# Designing a minibinder against nucleoside 2-deoxyribosyltransferase

The target is nucleoside 2-deoxyribosyltransferase from Thermodesulfobacteriota.

Target sequence: MRFRTKMYKVYLASPLGFSPELKSYRDEIKSRLSELGCAVLDPWEGPFRPAIEEASEVQDWSARTAAFKQIATQIGKANEEMIRCCDLVLGVLDGSEVDSGTASEIGFAAALGKKCYGLRTDFRNCGDFDGIPINLQVLYWIESSGGRLFGRIEEISLP

Starting binder: MYRRVKREIKRYFRRKYRNKPRYVRYSAEKRLDMLIVGKGIDPNKYSDREARRILYRLIRKYGL

Folding the sequences together gives this model.
Amino acid sequence: MRFRTKMYKVYLASPLGFSPELKSYRDEIKSRLSELGCAVLDPWEGPFRPAIEEASEVQDWSARTAAFKQIATQIGKANEEMIRCCDLVLGVLDGSEVDSGTASEIGFAAALGKKCYGLRTDFRNCGDFDGIPINLQVLYWIESSGGRLFGRIEEISLP
Amino acid sequence: MYRRVKREIKRYFRRKYRNKPRYVRYSAEKRLDMLIVGKGIDPNKYSDREARRILYRLIRKYGL
Repeated sequence: MRFRTKMYKVYLASPLGFSPELKSYRDEIKSRLSELGCAVLDPWEGPFRPAIEEASEVQDWSARTAAFKQIATQIGKANEEMIRCCDLVLGVLDGSEVDSGTASEIGFAAALGKKCYGLRTDFRNCGDFDGIPINLQVLYWIESSGGRLFGRIEEISLP
Repeated sequence: MYRRVKREIKRYFRRKYRNKPRYVRYSAEKRLDMLIVGKGIDPNKYSDREARRILYRLIRKYGL
């Protein structure tokens, strides 16, 4: 058995927070990362839901859009900070397409020299070419960073 | 195979959510995508008729 002496901080880049129905799936992923001795940075656990709800009730169009712009900027800054602080990225690539936020975060993390991994449990292929299961640029960032794709949660293994 | 049904479902969401902010429709579409994942459904294993039936059942069940 090999011991890891450092607890990795893993940024969990995912669209899973859109779906309350998938909380257990998200928890399974986090449980696997915890089994591997990792701490999870999950952007969906940020404090932004009350602000979003409040902004959505603003009647004036100009004020409502200004409020949403401020919230979007705060979310983006928080996500950037988490990615800069993380040791590794795990992107959840499930869906009929790779989520654009997830794809963007992987590209940014790869440019920072972070090792990026992907989890794709979805049976649907969404890549441009036969044998390429996801967007080719996302796959390239993952592999060129030194990471890889996993097909199942239990297969997730980190350095 | 699934591609024709996928296009039909996309049109359904555009029509149902035509009077809602854009993010509401995208959220609903993402929810269906993630339900397919969470239920372990591979629409490519089904005929178009079967896949359509399964996907609309999910839509009805979850109020999408």

Every structure and binding outcome here comes from computation rather than experiment.

## 1. M34→L

Q: What does M34→L, in the binder's second helix, do?

A: The variant is about level with the start by the score. Both side chains are hydrophobic, and neither design can be placed reliably on the target, so there are no contacts to compare. The start remains the running best.

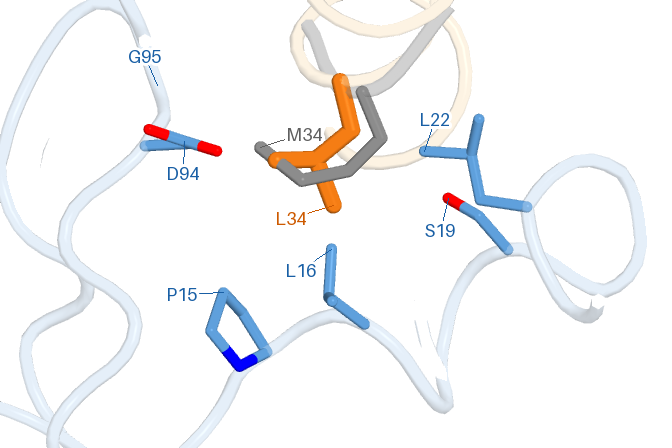
M34→L near target P15, L16, S19 and L22, with the old side chain gray, the new one orange and target residues blue. Each close-up shows one of several predicted models, with close polar atoms joined by dashes; the text follows the consensus of the predictions, so the two can differ.

## 2. G40→R

Q: How does the binder fare with G40→R, in a loop?

A: It is expected to be a stronger binder and becomes the running best. The model now settles on a binding position, with R40 hydrogen-bonding to target T121, including its backbone, and resting against target F123. Arginine's reach and hydrogen-bond donors probably supply an anchor that glycine cannot.

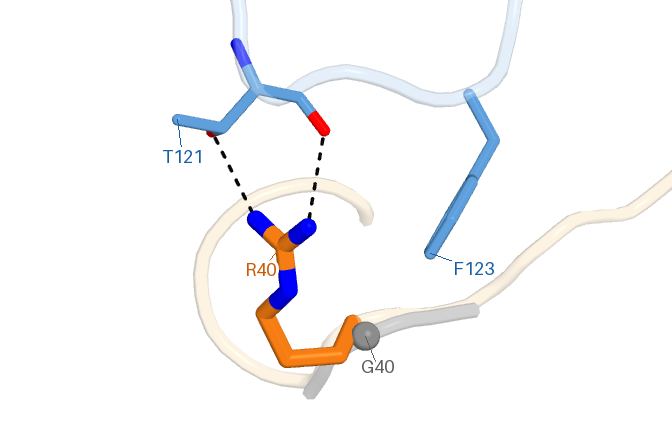
G40→R beside target T121 and F123.

## 3. S27→V

Q: What follows from S27→V, in the second helix?

A: This variant is superior by the score, and V27 is kept. Neither residue touches the target consistently, but contacts appear elsewhere: binder Y26, R31 and M34 meet target F18, S19 and P15, respectively. Valine may help indirectly by adjusting how the helix sits.

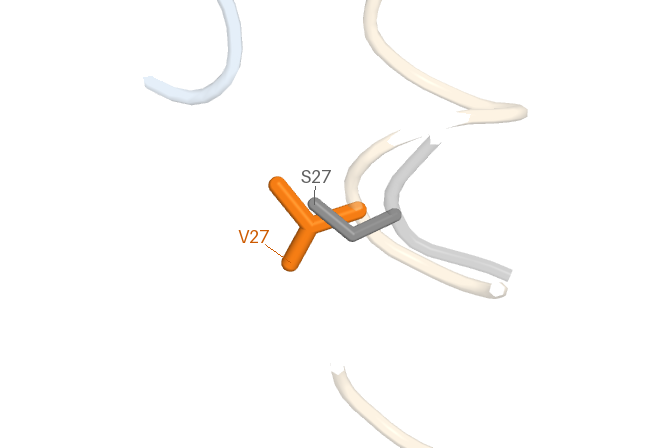
S27→V, with no target residue close enough to draw.

## 4. D33→S

Q: How does D33→S, in the same helix, compare?

A: A far weaker binder is expected, so D33 stays. The aspartate lies against target G95 and S96, hydrogen-bonds to S96, and holds target R124 through a salt bridge and a backbone hydrogen bond. Short, neutral serine probably cannot sustain this network, and the variant has no reliable placement.

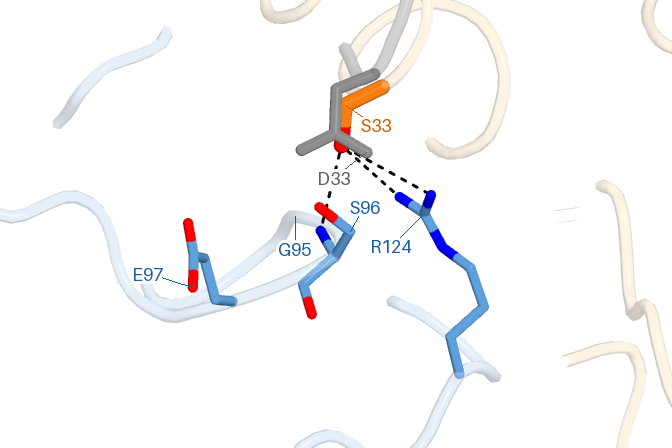
D33→S near target G95, S96 and R124.

## 5. M34→K

Q: What happens with M34→K?

A: By the score it is far inferior, and it is dropped. Binder M34 now nestles among target P15, L16, S19 and L22, a largely nonpolar patch. Burying lysine's charge there is probably costly, and the binding position becomes uncertain.

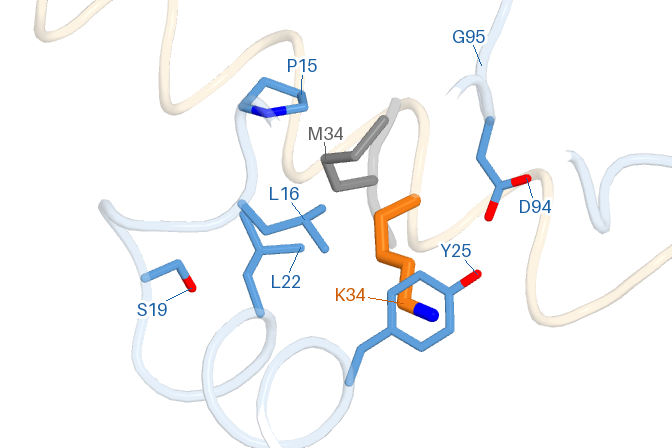
M34→K among target P15, L16, S19 and L22.

## 6. Y62→K

Q: What is the effect of Y62→K, in the third helix?

A: The variant is expected to be a weaker binder, so Y62 remains. Both residues lie against target E21, and lysine adds a salt bridge to it. The contacts alone do not explain the decline, though an exposed charge pair may be worth less than tyrosine's broad ring.

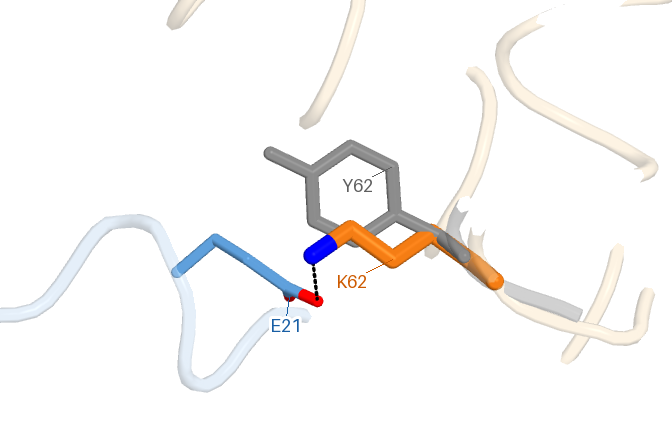
Y62→K beside target E21.

## 7. R40→Y

Q: Where does the loop replacement R40→Y rank?

A: It is far inferior to the running best by the score. Binder R40 hydrogen-bonds to target T121, whereas the tyrosine variant cannot be positioned with confidence. A rigid, neutral ring seems a poor substitute for flexible, charged arginine, which stays.

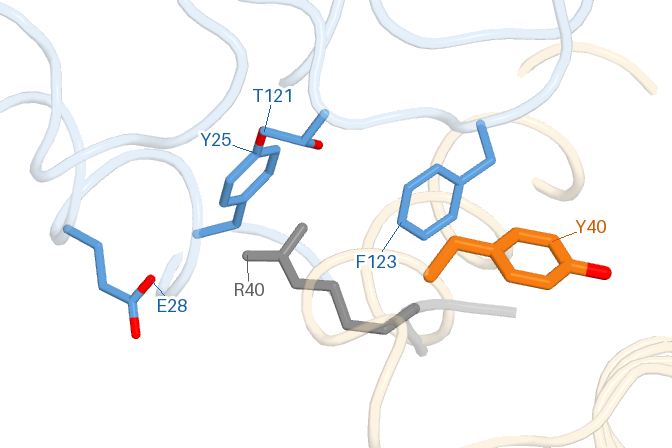
R40→Y near target Y25, E28, T121 and F123.

## 8. I36→S and R40→Q

Q: What comes of pairing I36→S, in the second helix, with R40→Q?

A: The pair is expected to give a much weaker binder, and neither is kept. Binder I36 rests against target R124 and binder R40 bonds to target T121, but the variant has no dependable placement. Lost hydrophobic bulk, lost reach and charge, or both could be responsible.

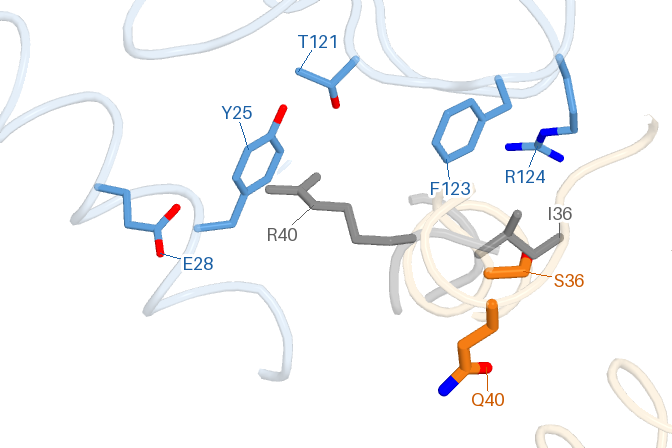
I36→S and R40→Q laid onto the earlier design's pose, near target T121, F123 and R124.

## 9. L35→F

Q: How does L35→F, in the second helix, turn out?

A: The score marks it far inferior, so L35 stays. Leucine sits against target E21, while phenylalanine leaves the complex poorly defined. Both are hydrophobic, so the ring's size or shape is the likelier problem.

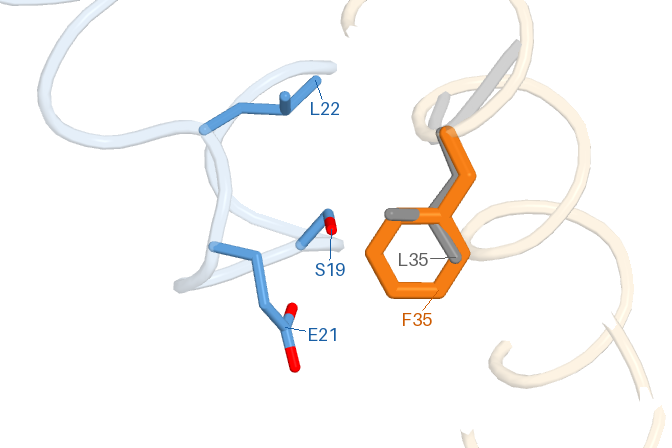
L35→F near target S19, E21 and L22.

## 10. Y26→F

Q: What does Y26→F, earlier in that helix, do?

A: Predicted binding is essentially unchanged, and the running best keeps Y26. Either ring lies against target F18, suggesting that tyrosine's hydroxyl adds little to this contact.

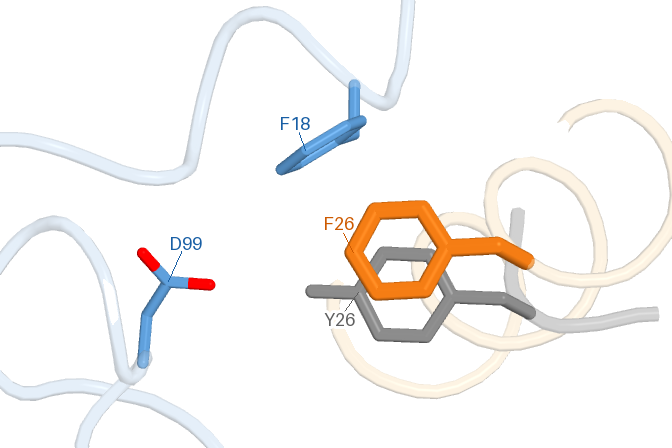
Y26→F near target F18 and D99.

## 11. G38→A and R40→Q

Q: How does G38→A, in the second helix, fare together with R40→Q?

A: The variant is inferior by the score and is set aside. Alanine, like glycine, only grazes target L22. Glutamine brushes target F123 but lacks arginine's hydrogen bond to target T121, and binder M34 loses contact with target P15 and S19. The helix may shift, though neither replacement can be singled out.

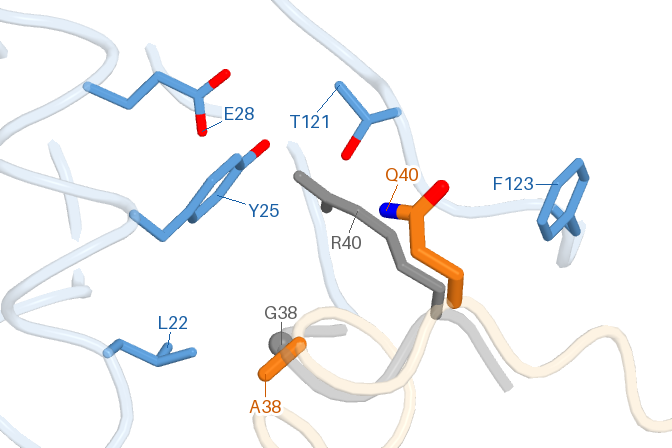
G38→A and R40→Q near target L22, T121 and F123.

## 12. M34→L

Q: What does M34→L do now that the binder carries V27 and R40?

A: It is expected to make a stronger binder, and L34 joins the running best. Leucine meets the same target residues as methionine: P15, L16, S19 and L22. Its less flexible side chain may fit this patch better. The neutral result in variant 1 suggests that this helps only once the binder is well seated.

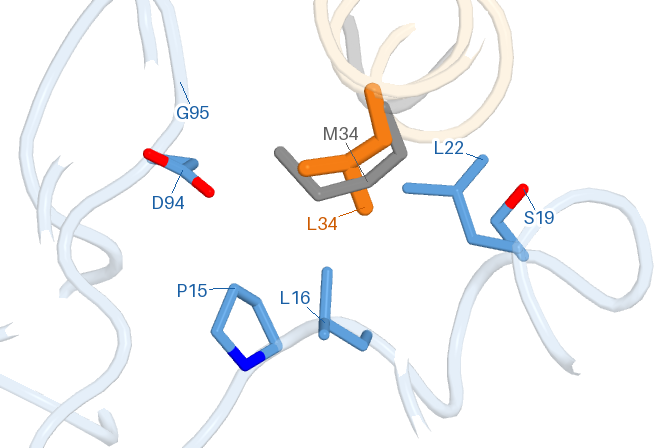
M34→L among target P15, L16, S19 and L22.

## 13. L34→F and R40→G

Q: What results from combining L34→F with R40→G?

A: The combination is far inferior by the score, and both are discarded. Binder L34 occupies the nonpolar patch, while R40 now only brushes target T121 and F123. The variant has no reliable placement. Phenylalanine may crowd the patch and glycine reverses an earlier gain, but their effects cannot be separated.

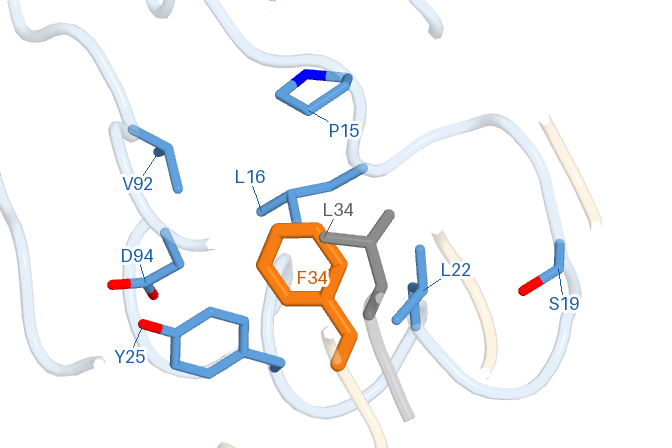
L34→F near target P15, L16, L22 and Y25.

## 14. V27→L

Q: How does V27→L compare with the running best?

A: A weaker binder is expected, so V27 stays. Valine now rests against target F18, and leucine does too, so the contacts leave the difference unexplained. With valine favored over both serine and leucine, a compact nonpolar side chain may fit best.

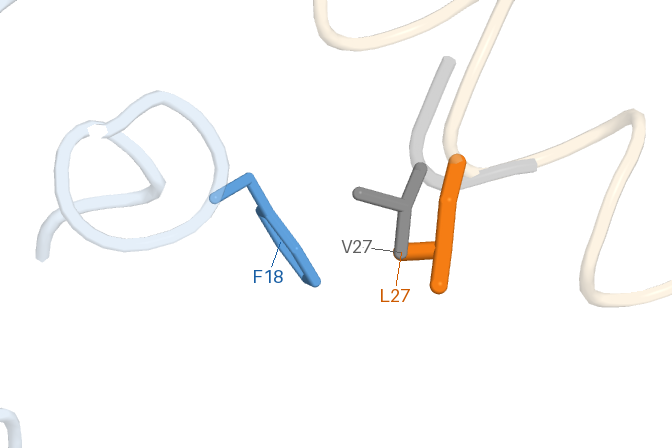
V27→L beside target F18.

## 15. K30→V and R40→H

Q: What happens when K30→V, in the second helix, accompanies R40→H?

A: The variant is expected to be a far weaker binder and is not kept. Binder K30 lies along target F18 and forms a salt bridge with target D99, which valine cannot make. Histidine is shorter than R40, which skims target T121 and F123. Either replacement could explain why the model no longer settles on a binding position.

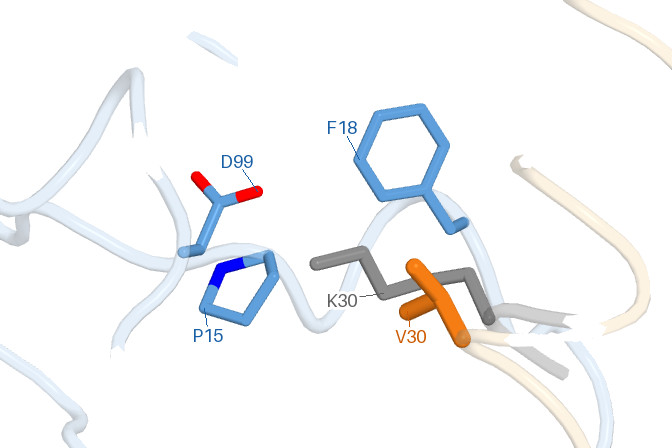
K30→V near target P15, F18 and D99.

## 16. R31→H and N44→I

Q: What do R31→H, in the second helix, and N44→I, in a loop, do together?

A: They are far inferior by the score, and the running best stands. Histidine keeps contact with target S19, adds a hydrogen bond to it and touches target P20, but loses arginine's salt bridge to target E21. Isoleucine loses asparagine's faint contact with target F123, while binder Y23 gains one with target F68. The lost salt bridge may outweigh these gains, although R31→H is not tested alone.

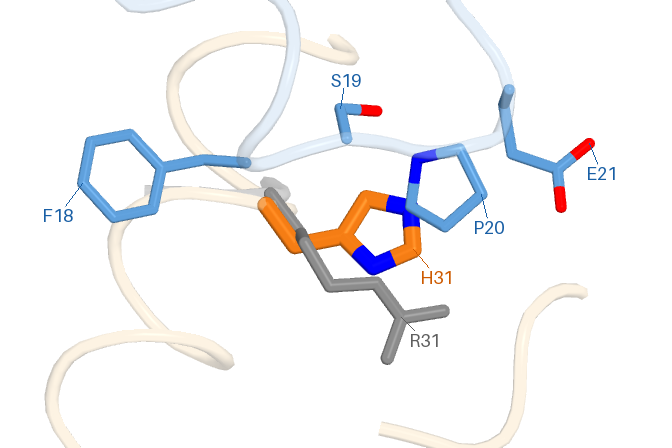
R31→H near target F18, S19, P20 and E21.

## 17. A51→I and Y56→M

Q: What comes of A51→I and Y56→M, both in the third helix?

A: The variant is superior by the score, and both are carried forward. Neither position touches the target consistently, before or after, yet binder Y23 gains a contact with target I52. One or both replacements may alter the binder's own packing and so reposition its second helix.

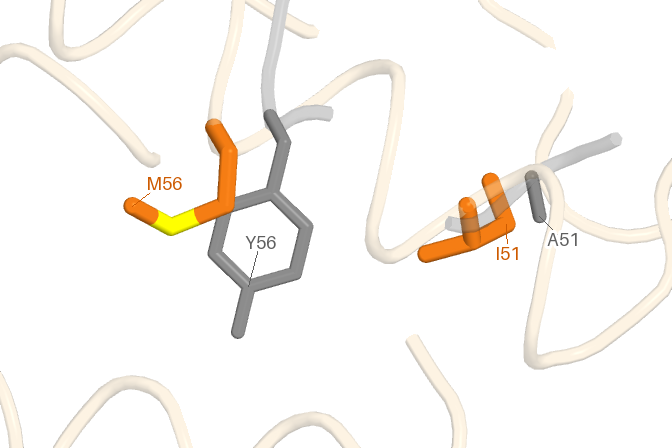
A51→I and Y56→M, with no target residue close enough to draw.

## The final design

Variant 17 is the overall best and is expected to be a far stronger binder than the start, with a confidently predicted interface. It carries S27→V, M34→L, G40→R, A51→I and Y56→M.

Final binder: MYRRVKREIKRYFRRKYRNKPRYVRYVAEKRLDLLIVGKRIDPNKYSDREIRRILMRLIRKYGL

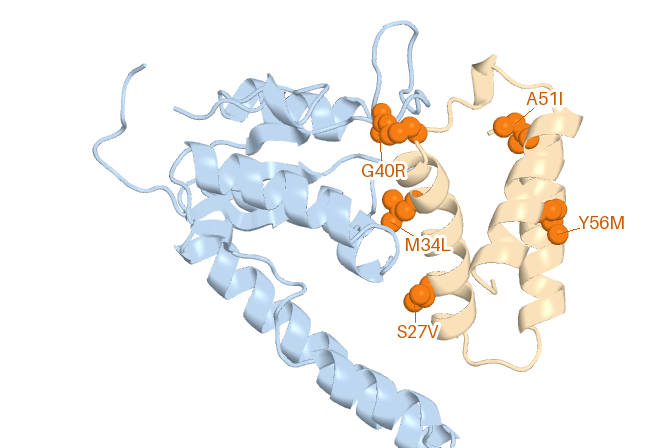
The final complex, with the target pale blue, the binder pale orange and side chains that differ from the start as orange spheres.

## What this target wants

The predictions favor an interface carried by the binder's second helix and the following loop. Around target F18, they accept either tyrosine or phenylalanine at binder position 26 and prefer compact valine at 27. They favor leucine at 34, against target P15, L16, S19 and L22, and at 35, against target E21.

The favored polar contacts pair binder K30 with target D99, binder R31 with target E21, binder D33 with target S96 and R124, and binder R40 with target T121. Single replacements support D33 and R40, while the evidence for K30 and R31 comes from paired ones. Binder Y23, I36, V37, D42, P43 and Y62 complete the modelled interface.

The predictions argue against a positive charge at binder position 34, larger side chains at 27 or 35, lysine at 62, and giving up D33 or R40.